Tuning a minibinder against a Maritalea head-tail connector protein

The target is a head-tail connector protein from Maritalea, possibly just one domain of it. The site spans a largely hydrophobic helical face, the strands beside it and several loops.

Target sequence: MTSFLLTGPALEPISLDDAKTFLRVSDVVDDQLISTLIAAARVHVETLTRRAMITQIWRKVLDSWPLNNQVELPLGPFQNLVAVRVFDGDGNPTLLPLTQFVGEDQTAPARIILPRTINGQPNLRVNAAIEIDYQVGFGTGPDDVPEDLKQSLLTLIGHWYQHREAVVMAGSGAIVPLGFDQLIAPYKVMNL

The starting binder has 64 residues in two helices: DDDEDEDEERRRRVAPLLEAIIRSIEKSVPEVREYNRENRDDDDDNASDEEWDEIEKQLLKQLQ

Modelled complex:
């Protein structure tokens, strides 16, 4: 099985102006650098938490339906299905009605509950027979993103901006020690 | 080619810092996978390491 990004976020969870205010930067000299750091902070936190900040569309590809009739979605928080498509032995696609699937986002990872009759479908091709397109994220704008996650992004941006020569010389972005891990801890995937 | 020159100049301005940040992100992925395995109760990890390699690649591609 594999996954693809179909549609990336339309905007960043931290605006350039808000990042500049946090950094106490008033001119435009570093706007390109700061914009790059915003995107890097978002990707870093998305990797650590397995949660999209701003709405994205991803495709999960399966060879067959899971025996337990549940499909785990690697990214959250789950918003909705966009499409479910199956391919027969000749490679012909069929769109499945979305109403037969139940999305569950109360747990991490989120899950898609399959109907009991899902294996009554026509013969599927051997590989890449199932495409599940789904929408994830906290919402379409920065106000939808939890404030502690936005603070974690600003912490990374500040660390990299203020210490950029040391980060380059070390060869990796050192984790900001002041509270970053605490800010993201509630959002890490865990089974409690 | 003008496009090549502009691309090279952009890389020079931000590339060393971005490369260091990308390496930091890549170093965090094994730790996240181990954390998730240790904190799952039973069963059933439907996401494979192979799927997570592809997801990380797709996320990092947004920076390049």
């Amino acid at each position: 099985m594999t996954s693809f990004l179909l549609t990336g976020p339309a905007l960043e969870p931290i605006s350039l102006d808000d990042a500049k205010t946090f950094l106490r930067v008033s001119d435009v000299v570093d706007d390109q650098l700061i914009s790059t750091l915003i995107a890097a902070a978002r990707v870093h936190v998305e990797t650590l938490t397995r949660r999209a900040m701003i709405t994205q569309i991803w495709r999960k590809v399966l060879d067959s339906w899971p025996l337990n009739n549940q499909v785990e979605l690697p990214l959250g928080p789950f918003q909705n299905l966009v499409a479910v498509r199956v391919f027969d032995g000749d490679g012909n696609p069929t769109l499945l009605p979305l109403t037969q699937f139940v999305g569950e986002d109360q747990t991490a990872p989120a899950r898609i509950i399959l109907p009991r009759t899902i294996n009554g479908q026509p013969n599927l091709r051997v590989n890449a027979a199932i495409e599940i397109d789904y929408q994830v994220g906290f919402g379409t704008g920065p106000d939808d993103v939890p404030e502690d996650l936005k603070q974690s992004l600003l912490t990374l941006i500040g660390h990299w901006y203020q210490h950029r020569e040391a980060v380059v010389m070390a060869g990796s972005g050192a984790i900001v020690p002041l509270g970053f891990d605490q800010l993201i801890a509630p959002y890490k995937v865990m089974n409690l | 080619d003008d496009d090549e020159d502009e691309d090279e100049e952009r890389r020079r301005r931000v590339a060393p810092l971005l490369e260091a940040i990308i390496r930091s992100i890549e170093k965090s992925v094994p730790e996240v996978r181990e954390y998730n395995r240790e904190n799952r109760d039973d069963d059933d990890d439907n996401a494979s390491d192979e799927e997570w390699d592809e997801i990380e690649k797709q996320l990092l591609k947004q920076l390049q």

Every structure and binding effect here is computed, and none comes from a lab measurement. Each design is compared with the parent sequence, meaning the best so far. Swaps are always in the binder, and target residues are identified as such.

R10Q/L17R/L18I/K27Y gives a far poorer predicted binder, with no reliable pose. In the parent sequence, binder L17 nestles against target L37, R164, V167 and V168, and binder L18 rests on target T36. Putting arginine among hydrophobic residues and beside another arginine is a plausible cause, though four swaps share the result.

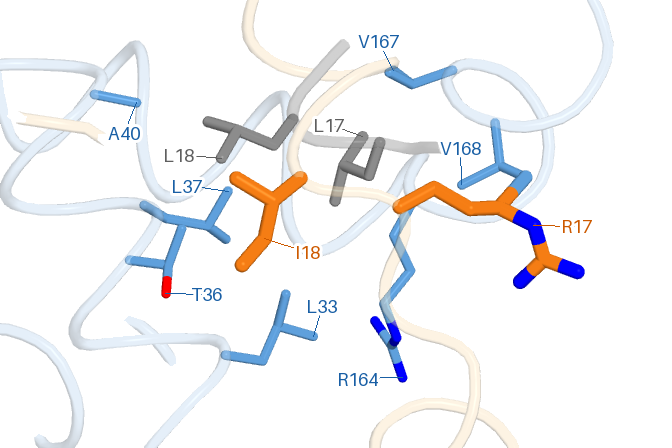
L17R and L18I near target T36, L37, R164 and V168, with old side chains gray, new ones orange and target residues blue. The close-ups each come from a single predicted structure, whose polar contacts are dashed; the discussion ignores those that don't recur across predictions.

With V14I/A47E/E56T/L59M, the design is a better predicted binder and becomes the parent sequence. Binder I14 extends valine's contact with target L33 to Q32 and T36, and binder E47 reaches target M1. Where leucine met only target W58, the longer, flexible M59 also lies against target E46, T47 and L75. Fuller packing by both helices probably helps.

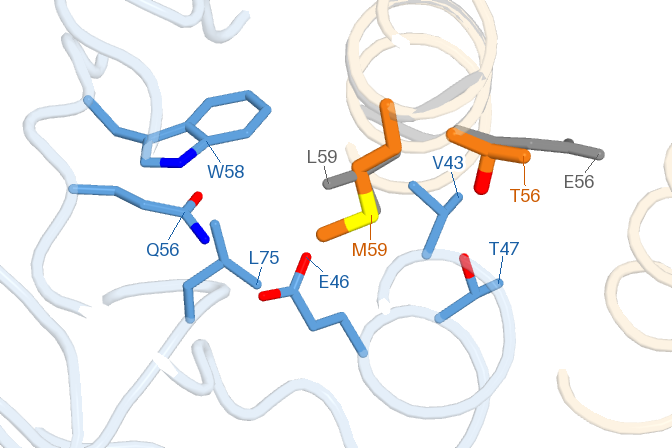
L59M and E56T with target E46, T47, W58 and L75.

A20P/R23E/N36Q/W52F leaves predicted binding about level, so the parent sequence stays. Proline has no amide hydrogen to donate, and binder position 20 loses its backbone hydrogen bond to target G173. Meanwhile, binder Q36 gains a hydrogen bond to target R50, and F52 leans on that arginine as tryptophan did. Loss and gain may cancel.

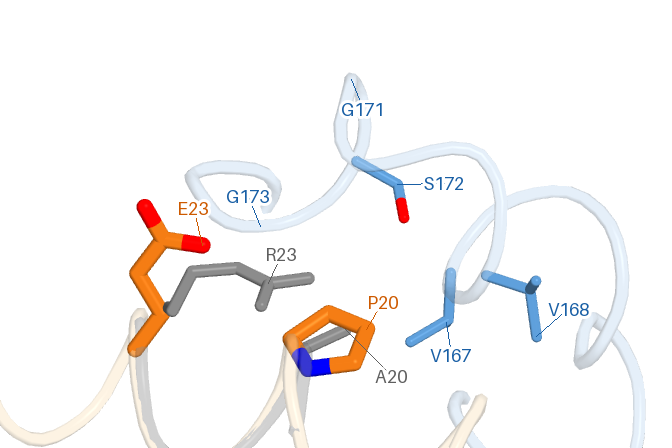
A20P and R23E beside target V167, G171, S172 and G173.

W52Y/E54D/I55V/L63V makes a poorer predicted binder. Binder Y52 adds target P74 to its contact with R50, V55 trades target S3 for L75, and V63 keeps leucine's partners, target A39, A40 and V43. Shorter side chains might fill the surface less well, but the contacts offer no clear explanation.

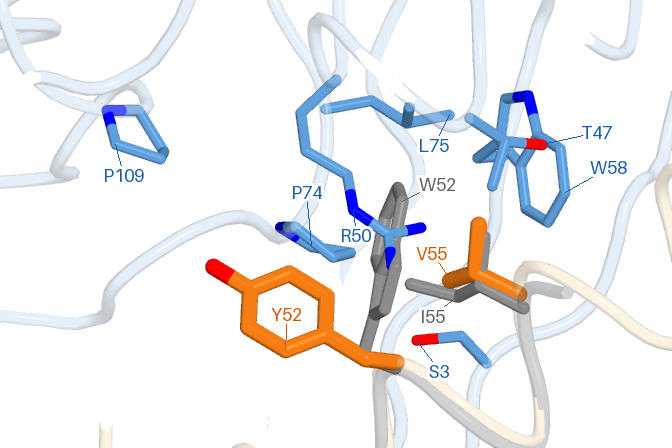
I55V and W52Y with target S3, R50, W58, P74 and L75.

I14L/E47M/E51P/Q62E is a much poorer predicted binder and cannot be placed confidently. The swaps remove two polar anchors: binder E51, which hydrogen-bonds to target S3 and forms a salt bridge with target K60, and binder Q62, which hydrogen-bonds to target R42. Proline may also distort the second helix.

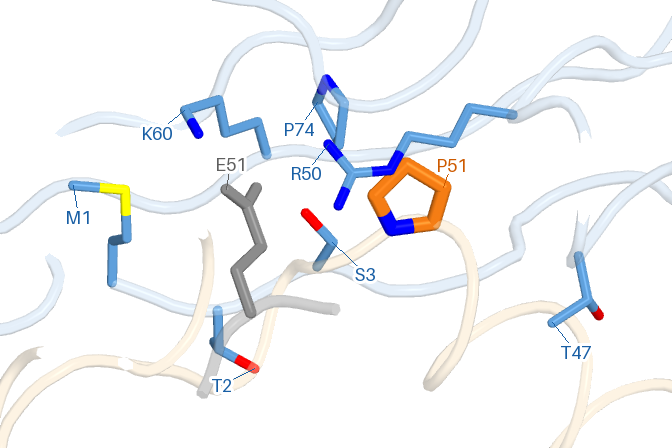
E51P laid onto the earlier design's pose, near target S3, K60 and P74.

The design with Y35E/Q62K/L63V is a poorer predicted binder. Binder K62 still touches target L5 but loses the hydrogen bond to target R42, as expected of a positive side chain facing arginine. Binder V63 no longer reaches target A39, and E35 gives up a faint contact with target M190. A looser end to the second helix could account for the drop.

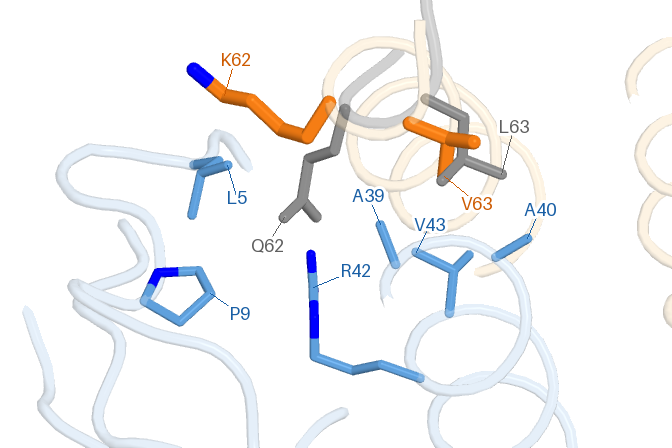
L63V and Q62K with target L5, A39, A40, R42 and V43.

L17M/E51Y/W52D/L60W yields a far poorer predicted binder with no trustworthy pose. Tyrosine cannot replace binder E51's salt bridge to target K60, and aspartate removes the broad ring that binder W52 lays against target R50. Either could matter, and the part played by L17M or the bulky L60W cannot be separated out.

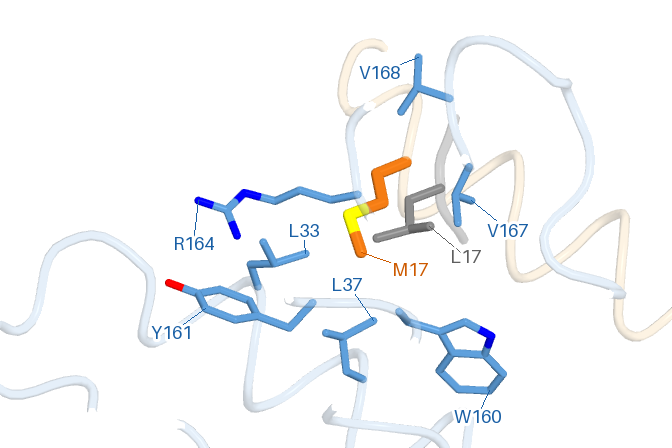
L17M among target L37, R164, V167 and V168.

For L18M/E54H/Q58R/L63F, the result is a much poorer predicted binder, again without a dependable pose. In the parent sequence, binder Q58 sits against target F4 and W58, while binder L18 and L63 cover the target helix from T36 to V43. Alanines on that helix allow a close approach, so a rigid phenyl ring at binder position 63 may be hard to fit.

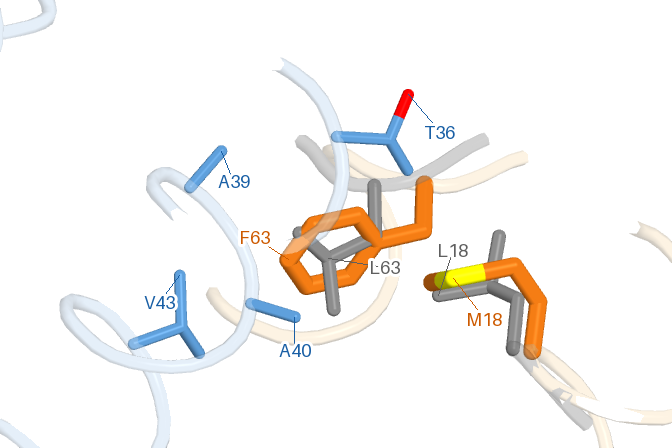
L63F and L18M against target T36, A39, A40 and V43.

P16R/N36E/W52Y produces a better predicted binder and is carried forward as the parent sequence. Binder N36 only brushed target R50, whereas E36 forms a salt bridge with it. Binder Y52 hydrogen-bonds to the same arginine and adds packing on target P74. R16 keeps proline's contact with target V168 and may suit the helix better. W52Y also appeared in a poorer design, so the gain belongs to the combination.

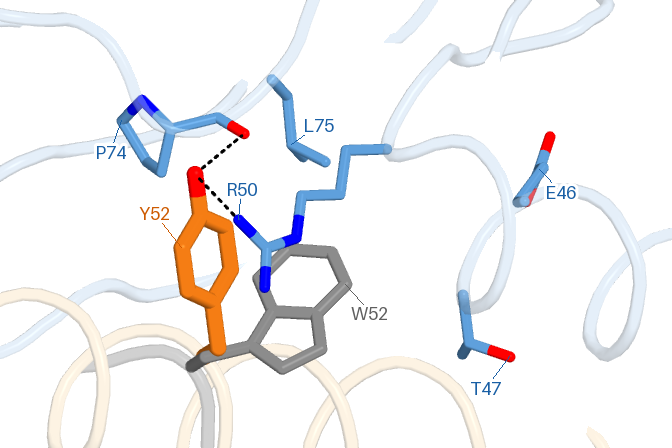
W52Y with target R50, P74 and L75.

L18D/N39L/L63W is a far poorer predicted binder, and no convincing pose emerges. Aspartate puts a charge where binder L18 lay on target T36, and tryptophan adds considerable bulk where binder L63 fitted against target A39, A40 and V43. Both seem ill suited to a close, mostly nonpolar contact.

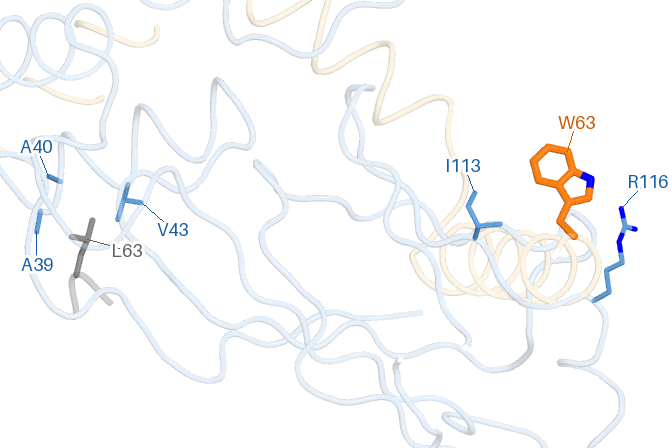
L63W laid onto the earlier design's pose, near target A39, A40 and V43.

With S24N/E36Q/N39R/I55V, predicted binding is essentially unchanged, and the swaps are not kept. Binder N24 loses serine's hydrogen bond to the target G173 backbone, Q36 loses the salt bridge to target R50, and V55 retreats from target S3 and L75. New hydrogen bonds from binder Y52 and T56 to target R50, and from binder Q58 to the target L5 backbone, may compensate.

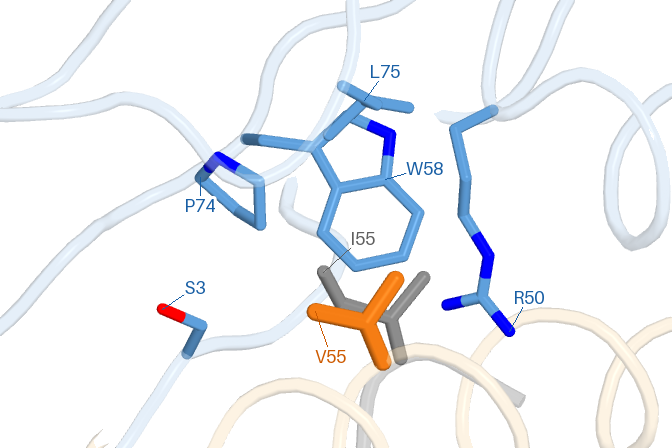
I55V with target S3, W58, P74 and L75.

E9R/L17V/P30A/V32M is a better predicted binder and takes over as the parent sequence. Binder M32 settles onto target L48, which valine only grazed. Binder V17 actually touches less, keeping target V168 but leaving R164 and V167. Neither R9 nor A30 contacts the target steadily, though replacing proline may stabilize the first helix. The gain comes even with binder R33 moving near the like-charged target R50.

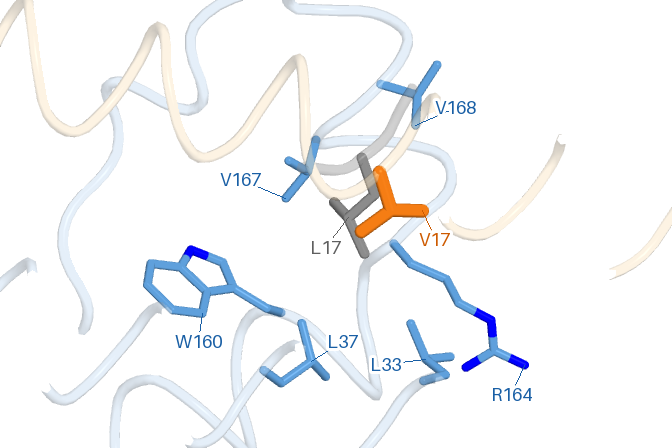
L17V near target R164, V167 and V168.

D3G/R10E/I55V is neither a better nor a poorer predicted binder, so the parent sequence stands. Binder G3 is away from the interface, and E10 lands near the like-charged target D30. Binder V55 again lets go of target S3 and L75 while holding W58 and P74, which suggests that the smaller side chain can be enough.

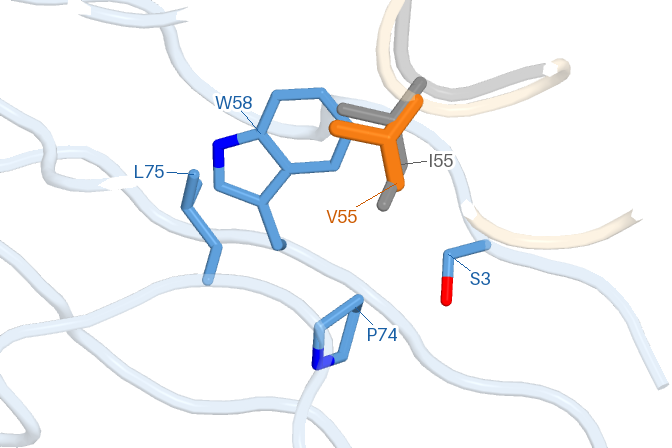
I55V beside target S3, W58, P74 and L75.

E51Q/Q58L/L63G gives a much poorer predicted binder whose pose is uncertain. Glutamine keeps binder E51's shape but lacks the charge that pairs with target K60. Glycine strips away the side chain covering target A39, A40 and V43, and leucine alters the contact with target F4 and W58. The second helix probably loses its hold in several places at once.

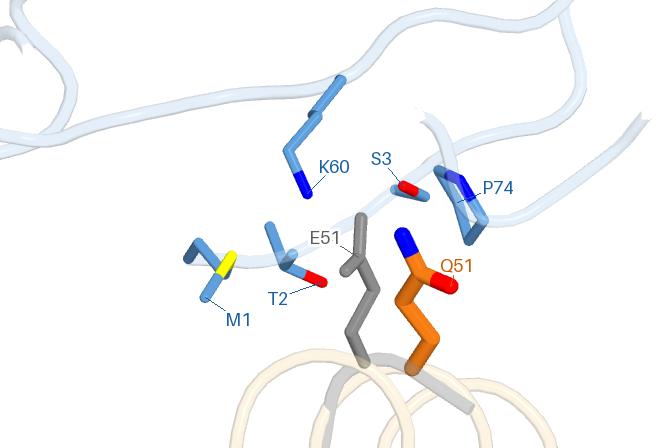
E51Q laid onto the earlier design's pose, near target S3, K60 and P74.

The L18P/I25L/E51I design is a poorer predicted binder. Binder I51 retains target P74 but loses the bonds to target S3 and K60. Binder P18 leaves target T36 and may bend the first helix, where S24 also loses its bond to target G173. Binder L25 spreads from target H44 onto V43 and T47, apparently too little to make up for this.

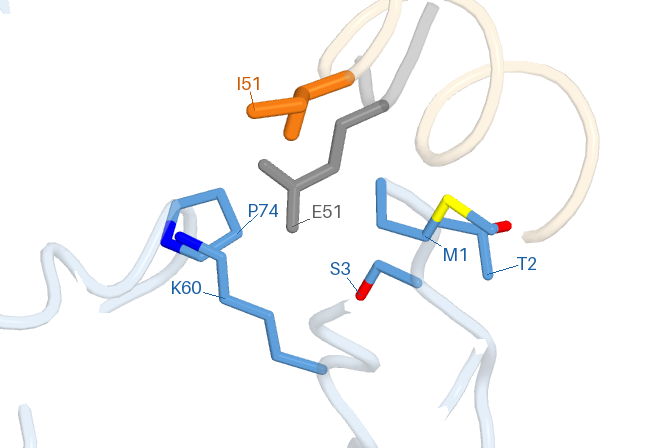
E51I with target M1, S3, K60 and P74.

I21S/K27Y/E51N/M59L makes a far poorer predicted binder. Binder N51 is short and neutral and only skims target S3 and K60. Binder L59 loses target L75, Y27 loses target A174, and S21 offers target W160 a small polar group in place of a hydrophobic one. The binder S24 bond to target G173 goes too, so the damage seems spread over both helices.

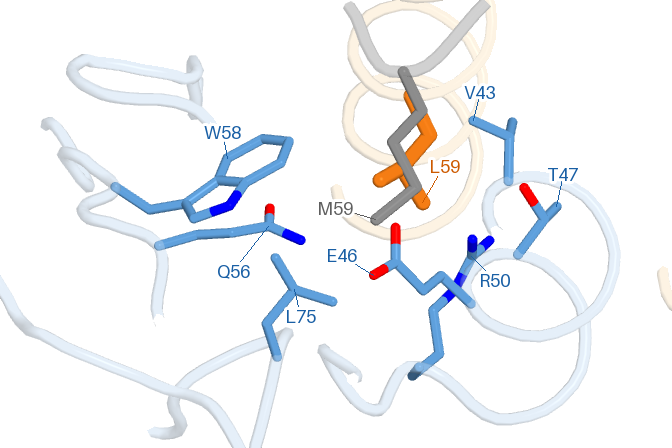
L59 replacing methionine in the M59L swap, with target E46, T47, W58 and L75.

From I21V/Y52I/E54M/L60Y comes a poorer predicted binder. Binder V21 still meets target W160, with less bulk, and I52 keeps target R50 but loses P74. Binder M54 and Y60 gain packing on target T2 and V43, respectively. The smaller side chain at 21 or the missing ring at 52 may outweigh those additions.

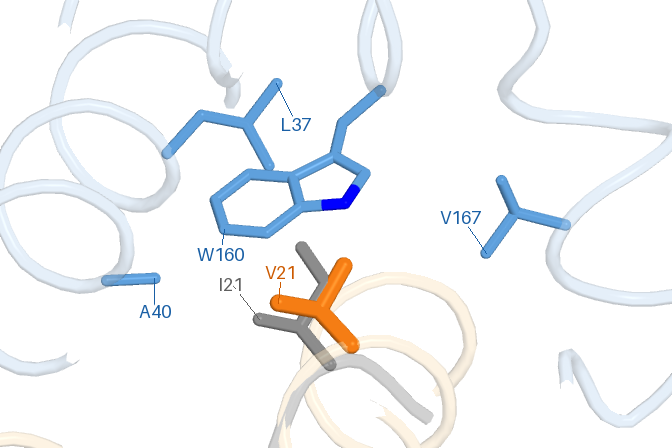
I21V with target L37, A40, W160 and V167.

S24T/Y52T/L60H is a far poorer predicted binder. Binder T24 preserves the hydrogen bond to target G173 but loses serine's snug fit against target S172 and G173. Binder T52 hardly reaches target R50 and loses P74, while H60 stays marginal. Losing the aromatic ring is a reasonable suspect, though no design tests it alone.

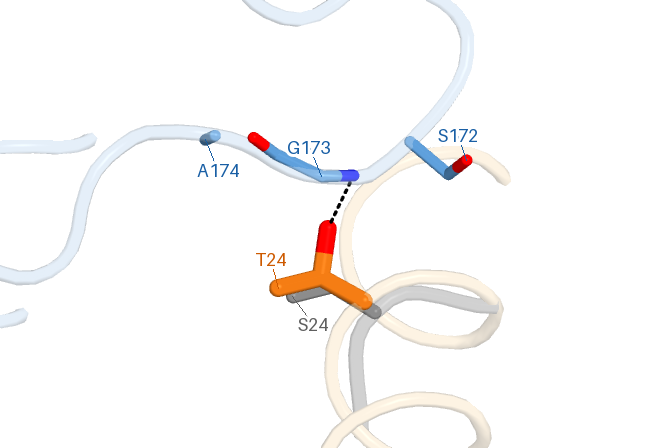
S24T beside target S172, G173 and A174.

The best design overall combines V14I/A47E/E56T/L59M, P16R/N36E/W52Y and E9R/L17V/P30A/V32M. It is a far better predicted binder than the start, with a confidently modelled interface.

Its sequence is: DDDEDEDERRRRRIARVLEAIIRSIEKSVAEMREYERENRDDDDDNESDEEYDEITKQMLKQLQ

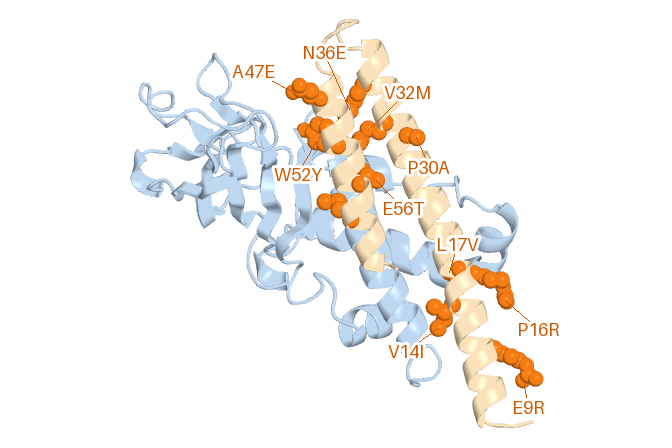
The whole final complex, with the target pale blue, the binder pale orange and side chains that differ from the start as orange spheres.

Since the swaps always came in groups, preferences at single positions are inferences. On the binder's first helix, the predictions favor medium-sized hydrophobic side chains: I14 and L18 around target L33 and T36, V17 on target V168, I21 on target W160, I25 on target H44 and M32 on target L48. Small binder residues A20 and S24 suit the target surface from V167 to G173, although changes there can be tolerated.

On the second helix, they favor glutamate at binder position 51 for target S3 and K60, as every design replacing it is a poorer predicted binder. Binder position 52 seems to need an aromatic ring against target R50, with E36 from the first helix as an optional charge partner. Isoleucine or valine at binder position 55, along with Q58 and M59, covers the area around target W58. Binder Q62 supplies a neutral hydrogen-bonding partner for target R42, and leucine looks the best size at binder position 63 for target A39, A40 and V43.

The predictions argue against charges at binder positions 17 and 18, proline at 18 or 51, a small polar residue at 21 or 52, and either shrinking or enlarging L63.